# Designing a minibinder for a DUF4286 domain-containing protein from Sporocytophaga

Target sequence: MIIYNLTLVSLPEIQTKVLSEIKSNYIPALQKNKHGLNHKVMKVLSGEGNESTFALQVSFESQDNYISFIDTYEYILIEEIQKKFPNQVMPFATLLEEL

Starting binder sequence: GKREYAEPLADDLRVVLTIEEVGRKDGAIRYLARASIYSVKDPFRFAPPPAQQRRVVDLDGDAVEFSFTLNLMDGRSFPVTYTLYRQPQ

In silico complex, binder last:
């Protein structure tokens, strides 16, 4: 299992709007475009000074499915976030493999 | 193999390029390329690591050119261009 973990660091005053976009736009768009098996959003609790940090996790059955996501859709997702929240949200992604 | 290259960009900023082979298809080599910018002087201003982008890059001949546009939260934008050459064996 491959997990695309997208960390979204936002200014504190917009955190409710960011969460709303994740739940109402980004996750549904990933599902509609058939990217990932599971989609979760979590609040990052241990971030120093970063109360407004969310993790959007997208799981993939294989590396090939992840690579296809990166090749065809990830840039659209990132562009949509940056367009909606210019200079307000910093997206940062890490890749995890379930052992 | 995974390869990593780092270079100064501007002021206190550095860019790191990571290249990892992730597959092969019909003589082409597929790479996952990632570019990340970080600041060495003011890491706390607007929280965690600055701009990052990813791209799948297919090397079908002797070389492939690819680019990123890395946007910082302070409004600065950095286009970076790389050329990946086929490695001798």
């Amino acid at each position: 299992m491959i997990i695309y973990n997208l960390t979204l660091v936002s200014l504190p005053e917009i955190q409710t709007k960011v969460l709303s976009e994740i739940k109402s736009n980004y996750i549904p768009a990933l599902q509609k475009n058939k990217h990932g098996l599971n989609h979760k959003v979590m609040k990052v609790l241990s971030g120093e000074g970063n109360e407004s940090t969310f993790a959007l996790q997208v799981s993939f059955e294989s590396q090939d499915n992840y690579i296809s996501f990166i090749d065809t859709y990830e840039y659209i997702l990132i562009e949509e976030i940056q367009k909606k929240f210019p200079n307000q949200v910093m997206p940062f992604a890490t890749l995890l493999e379930e052992l | 193999g995974k390869r990593e290259y780092a270079e100064p960009l501007a002021d206190d900023l550095r860019v790191v390029l990571t290249i990892e082979e992730v597959g092969r298809k019909d003589g082409a080599i597929r790479y996952l390329a990632r570019a990340s910018i970080y600041s060495v002087k003011d890491p706390f201003r607007f929280a965690p690591p600055p701009a990052q982008q990813r791209r799948v890059v297919d090397l079908d001949g002797d070389a492939v050119e690819f680019s990123f546009t890395l946007n910082l939260m302070d409004g600065r934008s950095f286009p970076v261009t790389y050329t990946l050459y086929r490695q001798p064996q």

All structures and effects on binding here are computed estimates that no experiment has tested.

## The binder's fourth strand

Q: What does V56F do to the starting binder?

A: It ranks worse. Neither version has a reliably modelled binding position, so contacts cannot explain the cost of the larger, aromatic side chain. The starting design remains the incumbent, the design to beat.

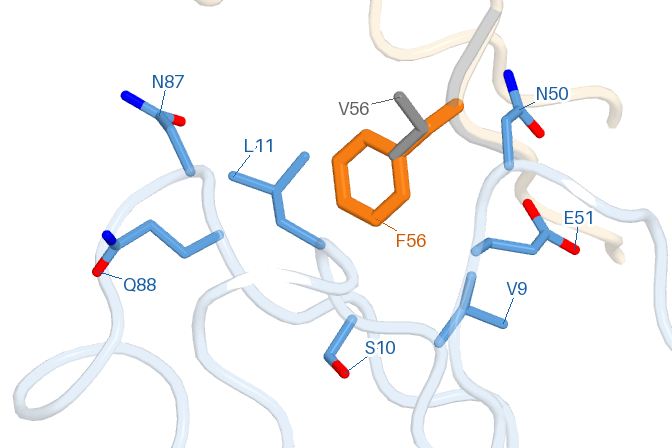
V56F near target V9, L11, N87 and Q88, with the old binder laid onto the new pose, the old side chain gray, the new one orange and target residues blue. The close-ups each come from a single predicted structure, whose polar contacts are dashed; only those that persist from model to model count as bonds in the text.

Q: How does R54Q fare on the same strand?

A: It is predicted to boost binding and is carried forward. The binder now settles into a defined position, with Q54 against the target's helical I70. Glutamine is shorter than arginine and uncharged but still polar, which may suit this spot.

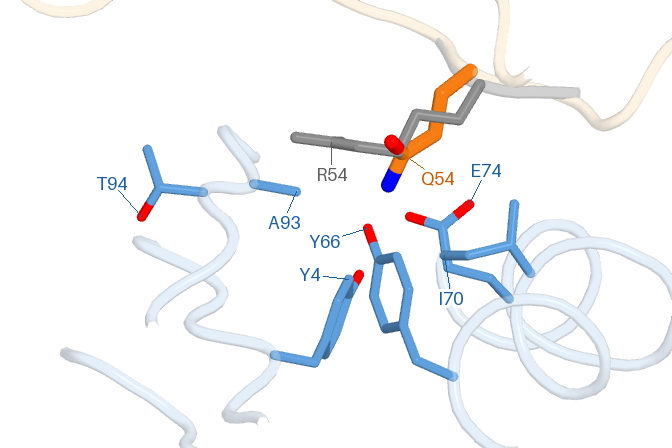
R54Q with target Y4, Y66, I70, E74 and A93.

Q: What happens when Q54W and V56L are combined?

A: The mutant ranks far worse. In the incumbent, Q54 meets target I70, and V56 meets I70 and D71; the mutant cannot be placed reliably. Added bulk may crowd the helix, though neither change can be blamed individually.

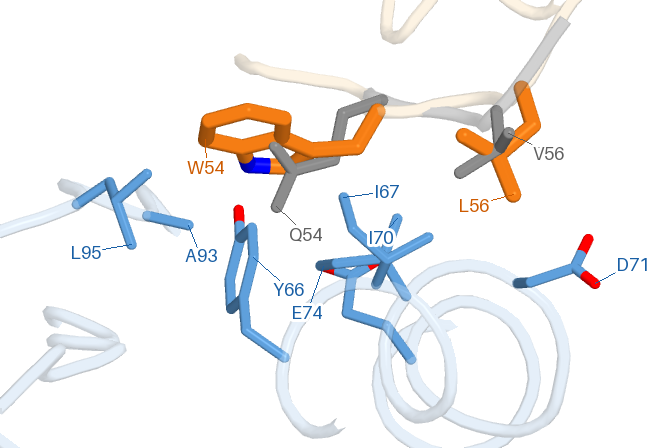
Q54W and V56L with target Y66, I67, I70, D71 and E74.

Q: What about Q54L alone?

A: It is expected to reduce affinity sharply. The defined binding position disappears, and with it the contact to target I70. Leucine might seem a natural partner for isoleucine, but glutamine's polar tip or unbranched stem apparently matters.

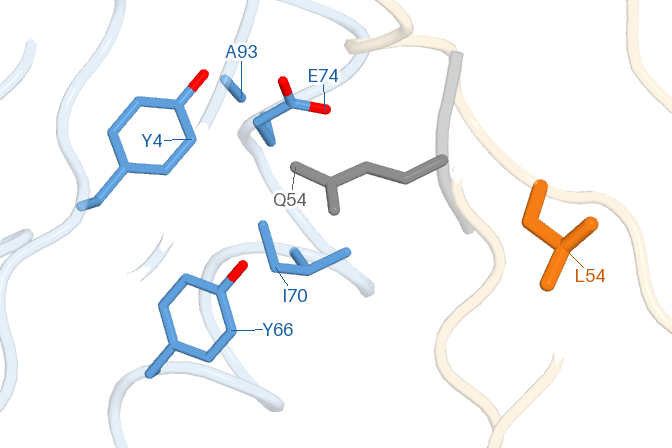
Q54L, laid onto the earlier design's pose, with target Y66, I70 and E74.

## The binder's middle strands and the loop before strand 4

Q: How does V22Y, in strand 2, fare with the loop change P48D?

A: The pair underperforms badly in silico. V22 rests on target I67 and P48 on target F92, whereas the mutant finds no convincing fit. Tyrosine could be too large, or aspartate unwelcome beside an aromatic ring; the mutant cannot separate these explanations.

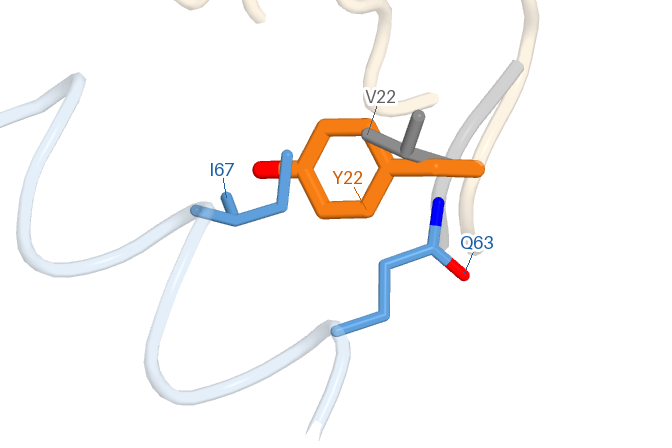
V22Y with target Q63 and I67.

Q: What is the effect of R30Y in strand 3?

A: It is predicted to diminish binding greatly. R30 forms a salt bridge with target D71, which neutral tyrosine cannot reproduce, and the binder's placement becomes uncertain. The charge pair probably helps anchor it.

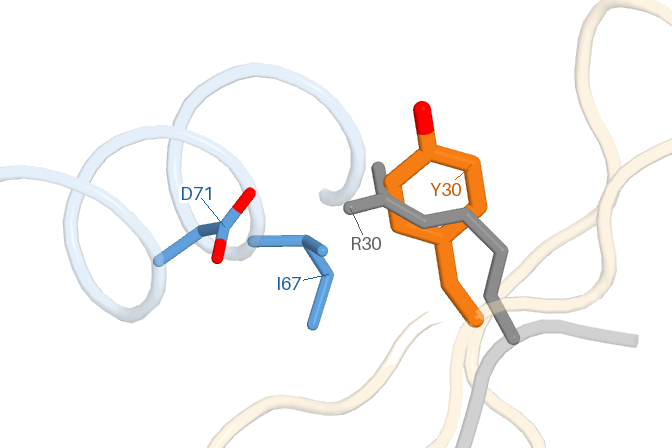
R30Y, laid onto the earlier design's pose, with target I67 and D71.

Q: Where does R55V, in strand 4, leave the design?

A: It is much less likely to bind, by the model. R55 only grazes target I70, yet valine leaves the complex without a dependable arrangement. So light a contact does not explain so large a loss.

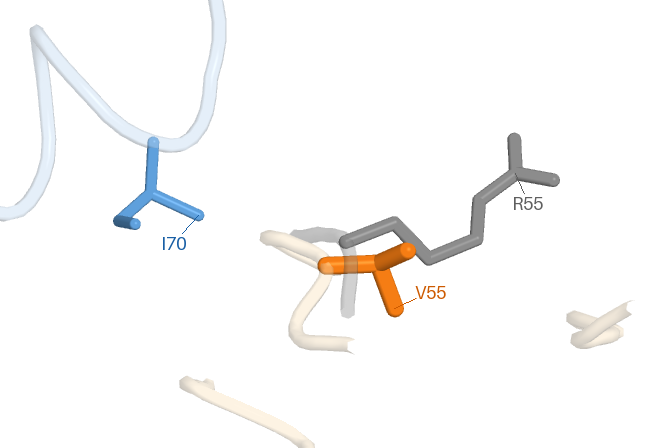
R55V with target I70.

Q: What follows from P50L at the start of strand 4?

A: The mutant ranks far better and becomes the incumbent. Leucine, like proline, only brushes target M90, but binder R34 gains a hydrogen bond to the backbone of target A93. Removing proline frees a backbone NH and relaxes a constraint, so the benefit may come from a better-seated strand.

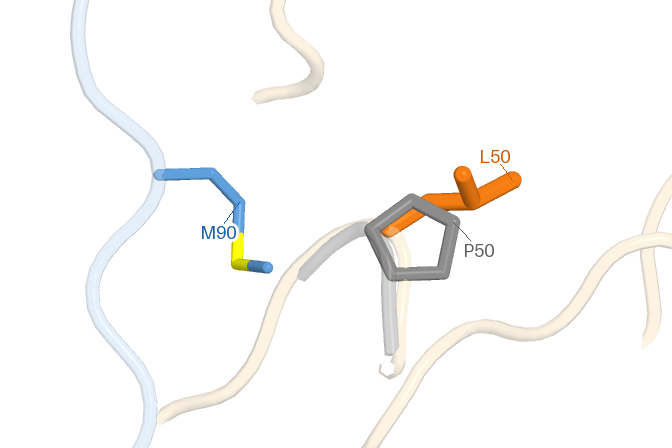
P50L with target M90.

Q: How does nearby Q52E compare?

A: It is expected to reduce affinity. Both side chains lie against target F92, and both residues hydrogen-bond to the backbone of A93. With contacts unchanged, one possible cost is shedding water from a charged group at the interface.

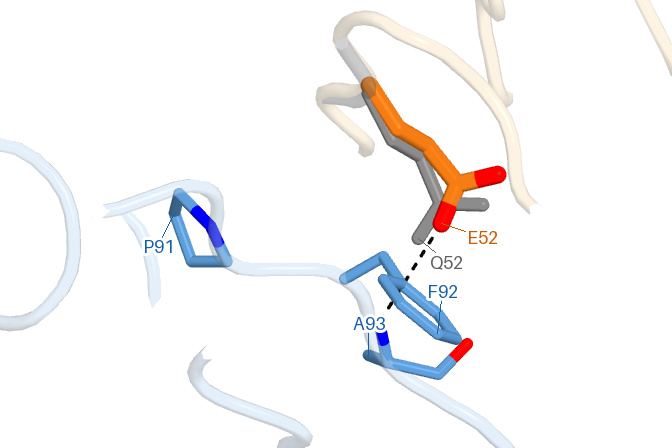
Q52E with target P91, F92 and A93.

## The binder's third and fifth strands and its loops

Q: What do R34Y in strand 3 and the loop change M73W do together?

A: They rank far worse. Y34 loses the hydrogen bond to target A93 and makes no lasting contact. W73 keeps methionine's partners, target L11, N87, Q88, V89 and M90, and adds V9 and S10, while binder L32 and V56 gain contact with target I67. Broader contact is no guarantee of a better design, although which change does the harm is unresolved.

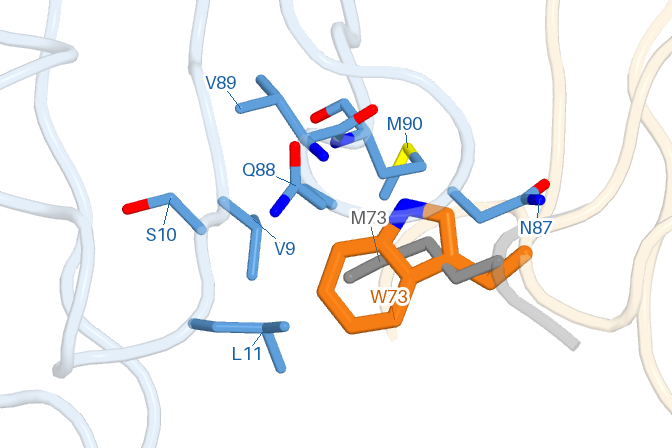
M73W with target V9, S10, L11, N87, Q88, V89 and M90.

Q: What does L72F do in strand 5?

A: It underperforms in silico. Either residue merely skims target N87, but neighboring binder M73 loses its contact with N87. The ring may nudge that loop out of place.

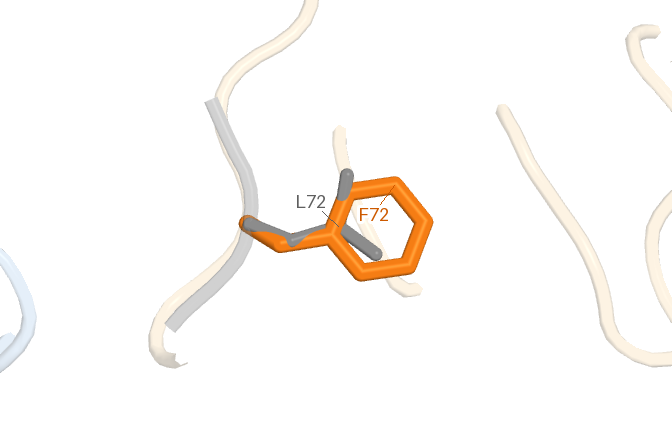
L72F, with no target residue close enough to be drawn.

Q: How do I29R and S36D fare together in strand 3?

A: They are predicted to boost binding, and both are carried forward. Neither position contacts the target consistently, before or after, so the gain has no direct explanation and cannot be assigned to one change. The hydrogen bond from binder R34 to target A93 disappears, suggesting that it is dispensable.

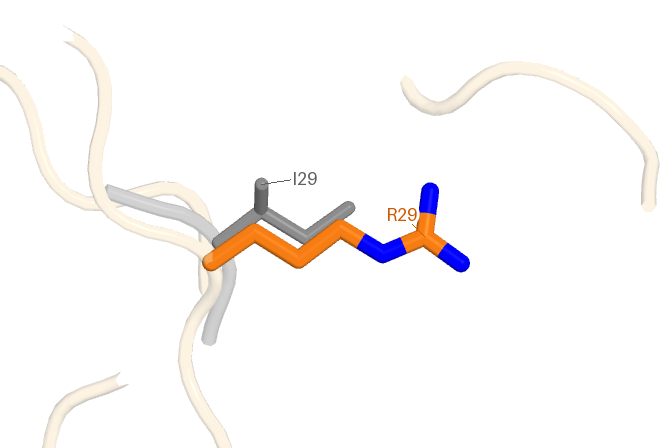
I29R, with no target residue close enough to be drawn.

Q: What is the result of the loop change P49M?

A: This mutant is less likely to bind, by the model. Methionine retains proline's contact with target F92, but binder P48 loses its own. The rigid proline probably shapes the loop so that both residues reach the ring.

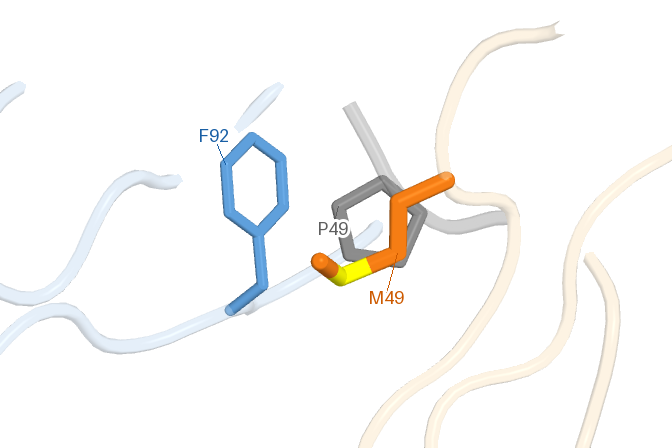
P49M with target F92.

Q: What happens when R30M accompanies L72W?

A: Predicted binding falls steeply. No reliable complex emerges, so both the R30 salt bridge to target D71 and the faint L72 contact with target N87 are gone. Earlier single changes at each position also rank worse, so either or both could be responsible.

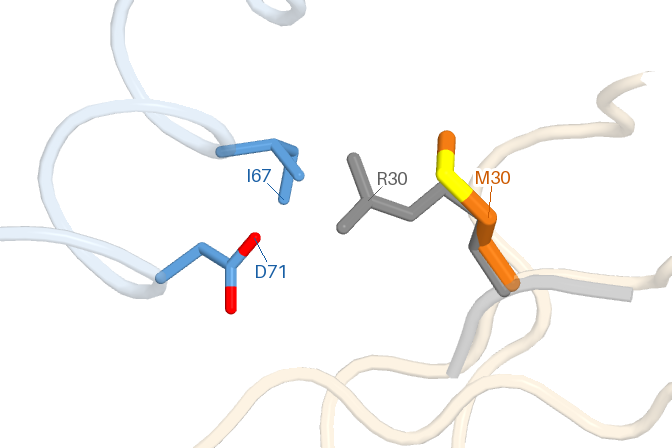
R30M with target I67 and D71.

Q: How does P48Y compare with the incumbent?

A: It ranks about the same and is not adopted. Tyrosine keeps the contact with target F92, reaches V9 and M90, and hydrogen-bonds to target E51. Losing proline's rigidity may offset these additions.

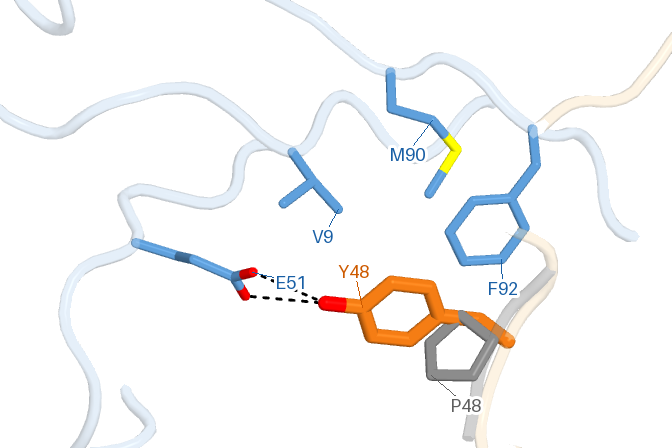
P48Y with target V9, E51, M90 and F92.

## The binder's sheet, strands 2 to 4

Q: What does Q53E do in strand 4?

A: It is predicted to diminish binding. Glutamine makes a glancing contact with target Q82, which glutamate does not sustain. The shapes are similar, so the new charge is a plausible cause, but the contacts offer little evidence.

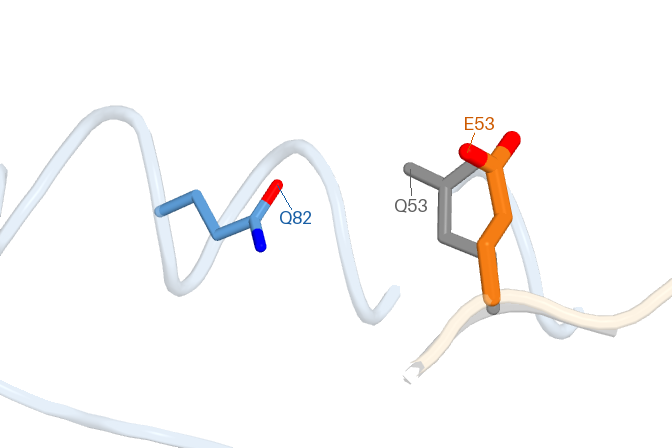
Q53E with target Q82.

Q: How does the pair V22I and L32T perform?

A: It ranks worse. I22 still sits against target I67, as valine does, while T32 keeps only a trace of leucine's contact there. The shorter, more polar threonine may cover I67 poorly, though the changes are not tested separately.

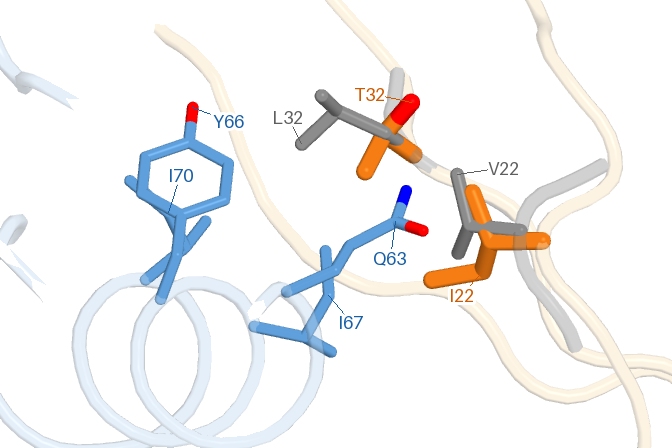
V22I and L32T with target Q63, Y66, I67 and I70.

Q: What about V22G by itself?

A: Affinity is expected to drop. Valine's contact with target I67 dwindles to almost nothing. Glycine has no side chain to cover that nonpolar surface and may also destabilize the strand.

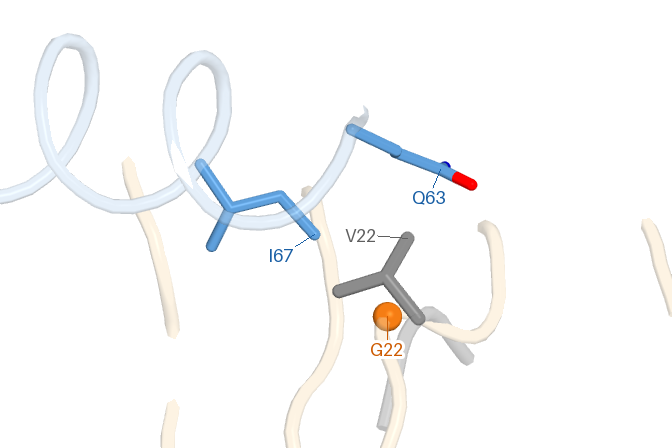
V22G with target Q63 and I67.

Q: What is the effect of V56I?

A: Predicted binding is essentially unchanged, and the incumbent stays. Isoleucine meets target I67, I70 and D71, just as valine does here. Both are beta-branched and suit strands, and the extra carbon seems tolerated without adding anything.

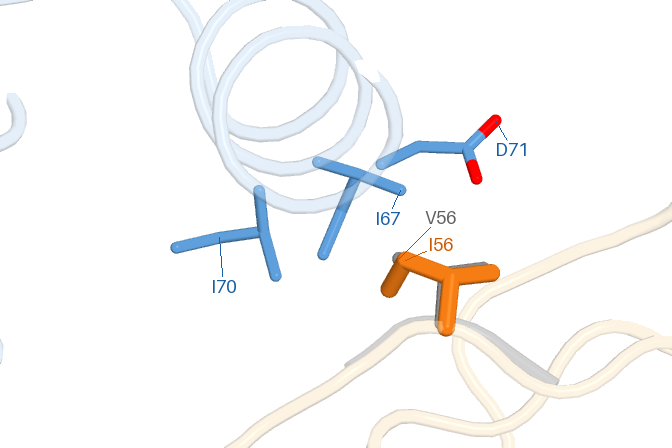
V56I with target I67, I70 and D71.

## What this target wants from a binder

The best design carries R54Q, P50L, I29R and S36D. It ranks far better than the start and has a confidently predicted interface.

Final binder sequence: GKREYAEPLADDLRVVLTIEEVGRKDGARRYLARADIYSVKDPFRFAPPLAQQQRVVDLDGDAVEFSFTLNLMDGRSFPVTYTLYRQPQ

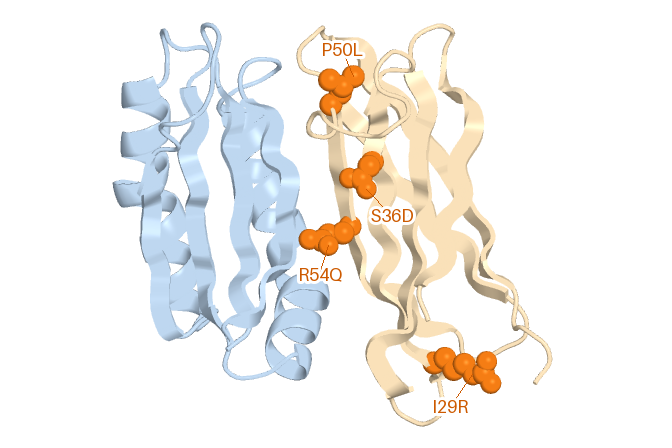
The whole final complex, with the target pale blue, the binder pale orange and side chains that differ from the start as orange spheres.

Along the target's I67–D71 helix, the predictions favor modest nonpolar side chains from the binder: V22 and L32 against I67, and valine or isoleucine at 56. They also favor neutral, polar Q54 against I70 and positively charged R30 opposite D71.

At the target's M90–A93 strand, they favor binder P49 and either proline or tyrosine at 48 against F92, with Q52 bonding to the A93 backbone. Binder M73 covers target L11 and N87 through M90. Positions with little or no contact matter too: the model prefers L50, R55, L72 and the pairing of R29 with D36.

The predictions argue against removing the charge at binder position 30, making 54 hydrophobic, placing glutamate at 52 or 53, or stripping 22 to glycine. Avoid adding bulk simply to gain contacts, since no mutant with a new aromatic side chain outperforms its incumbent in silico.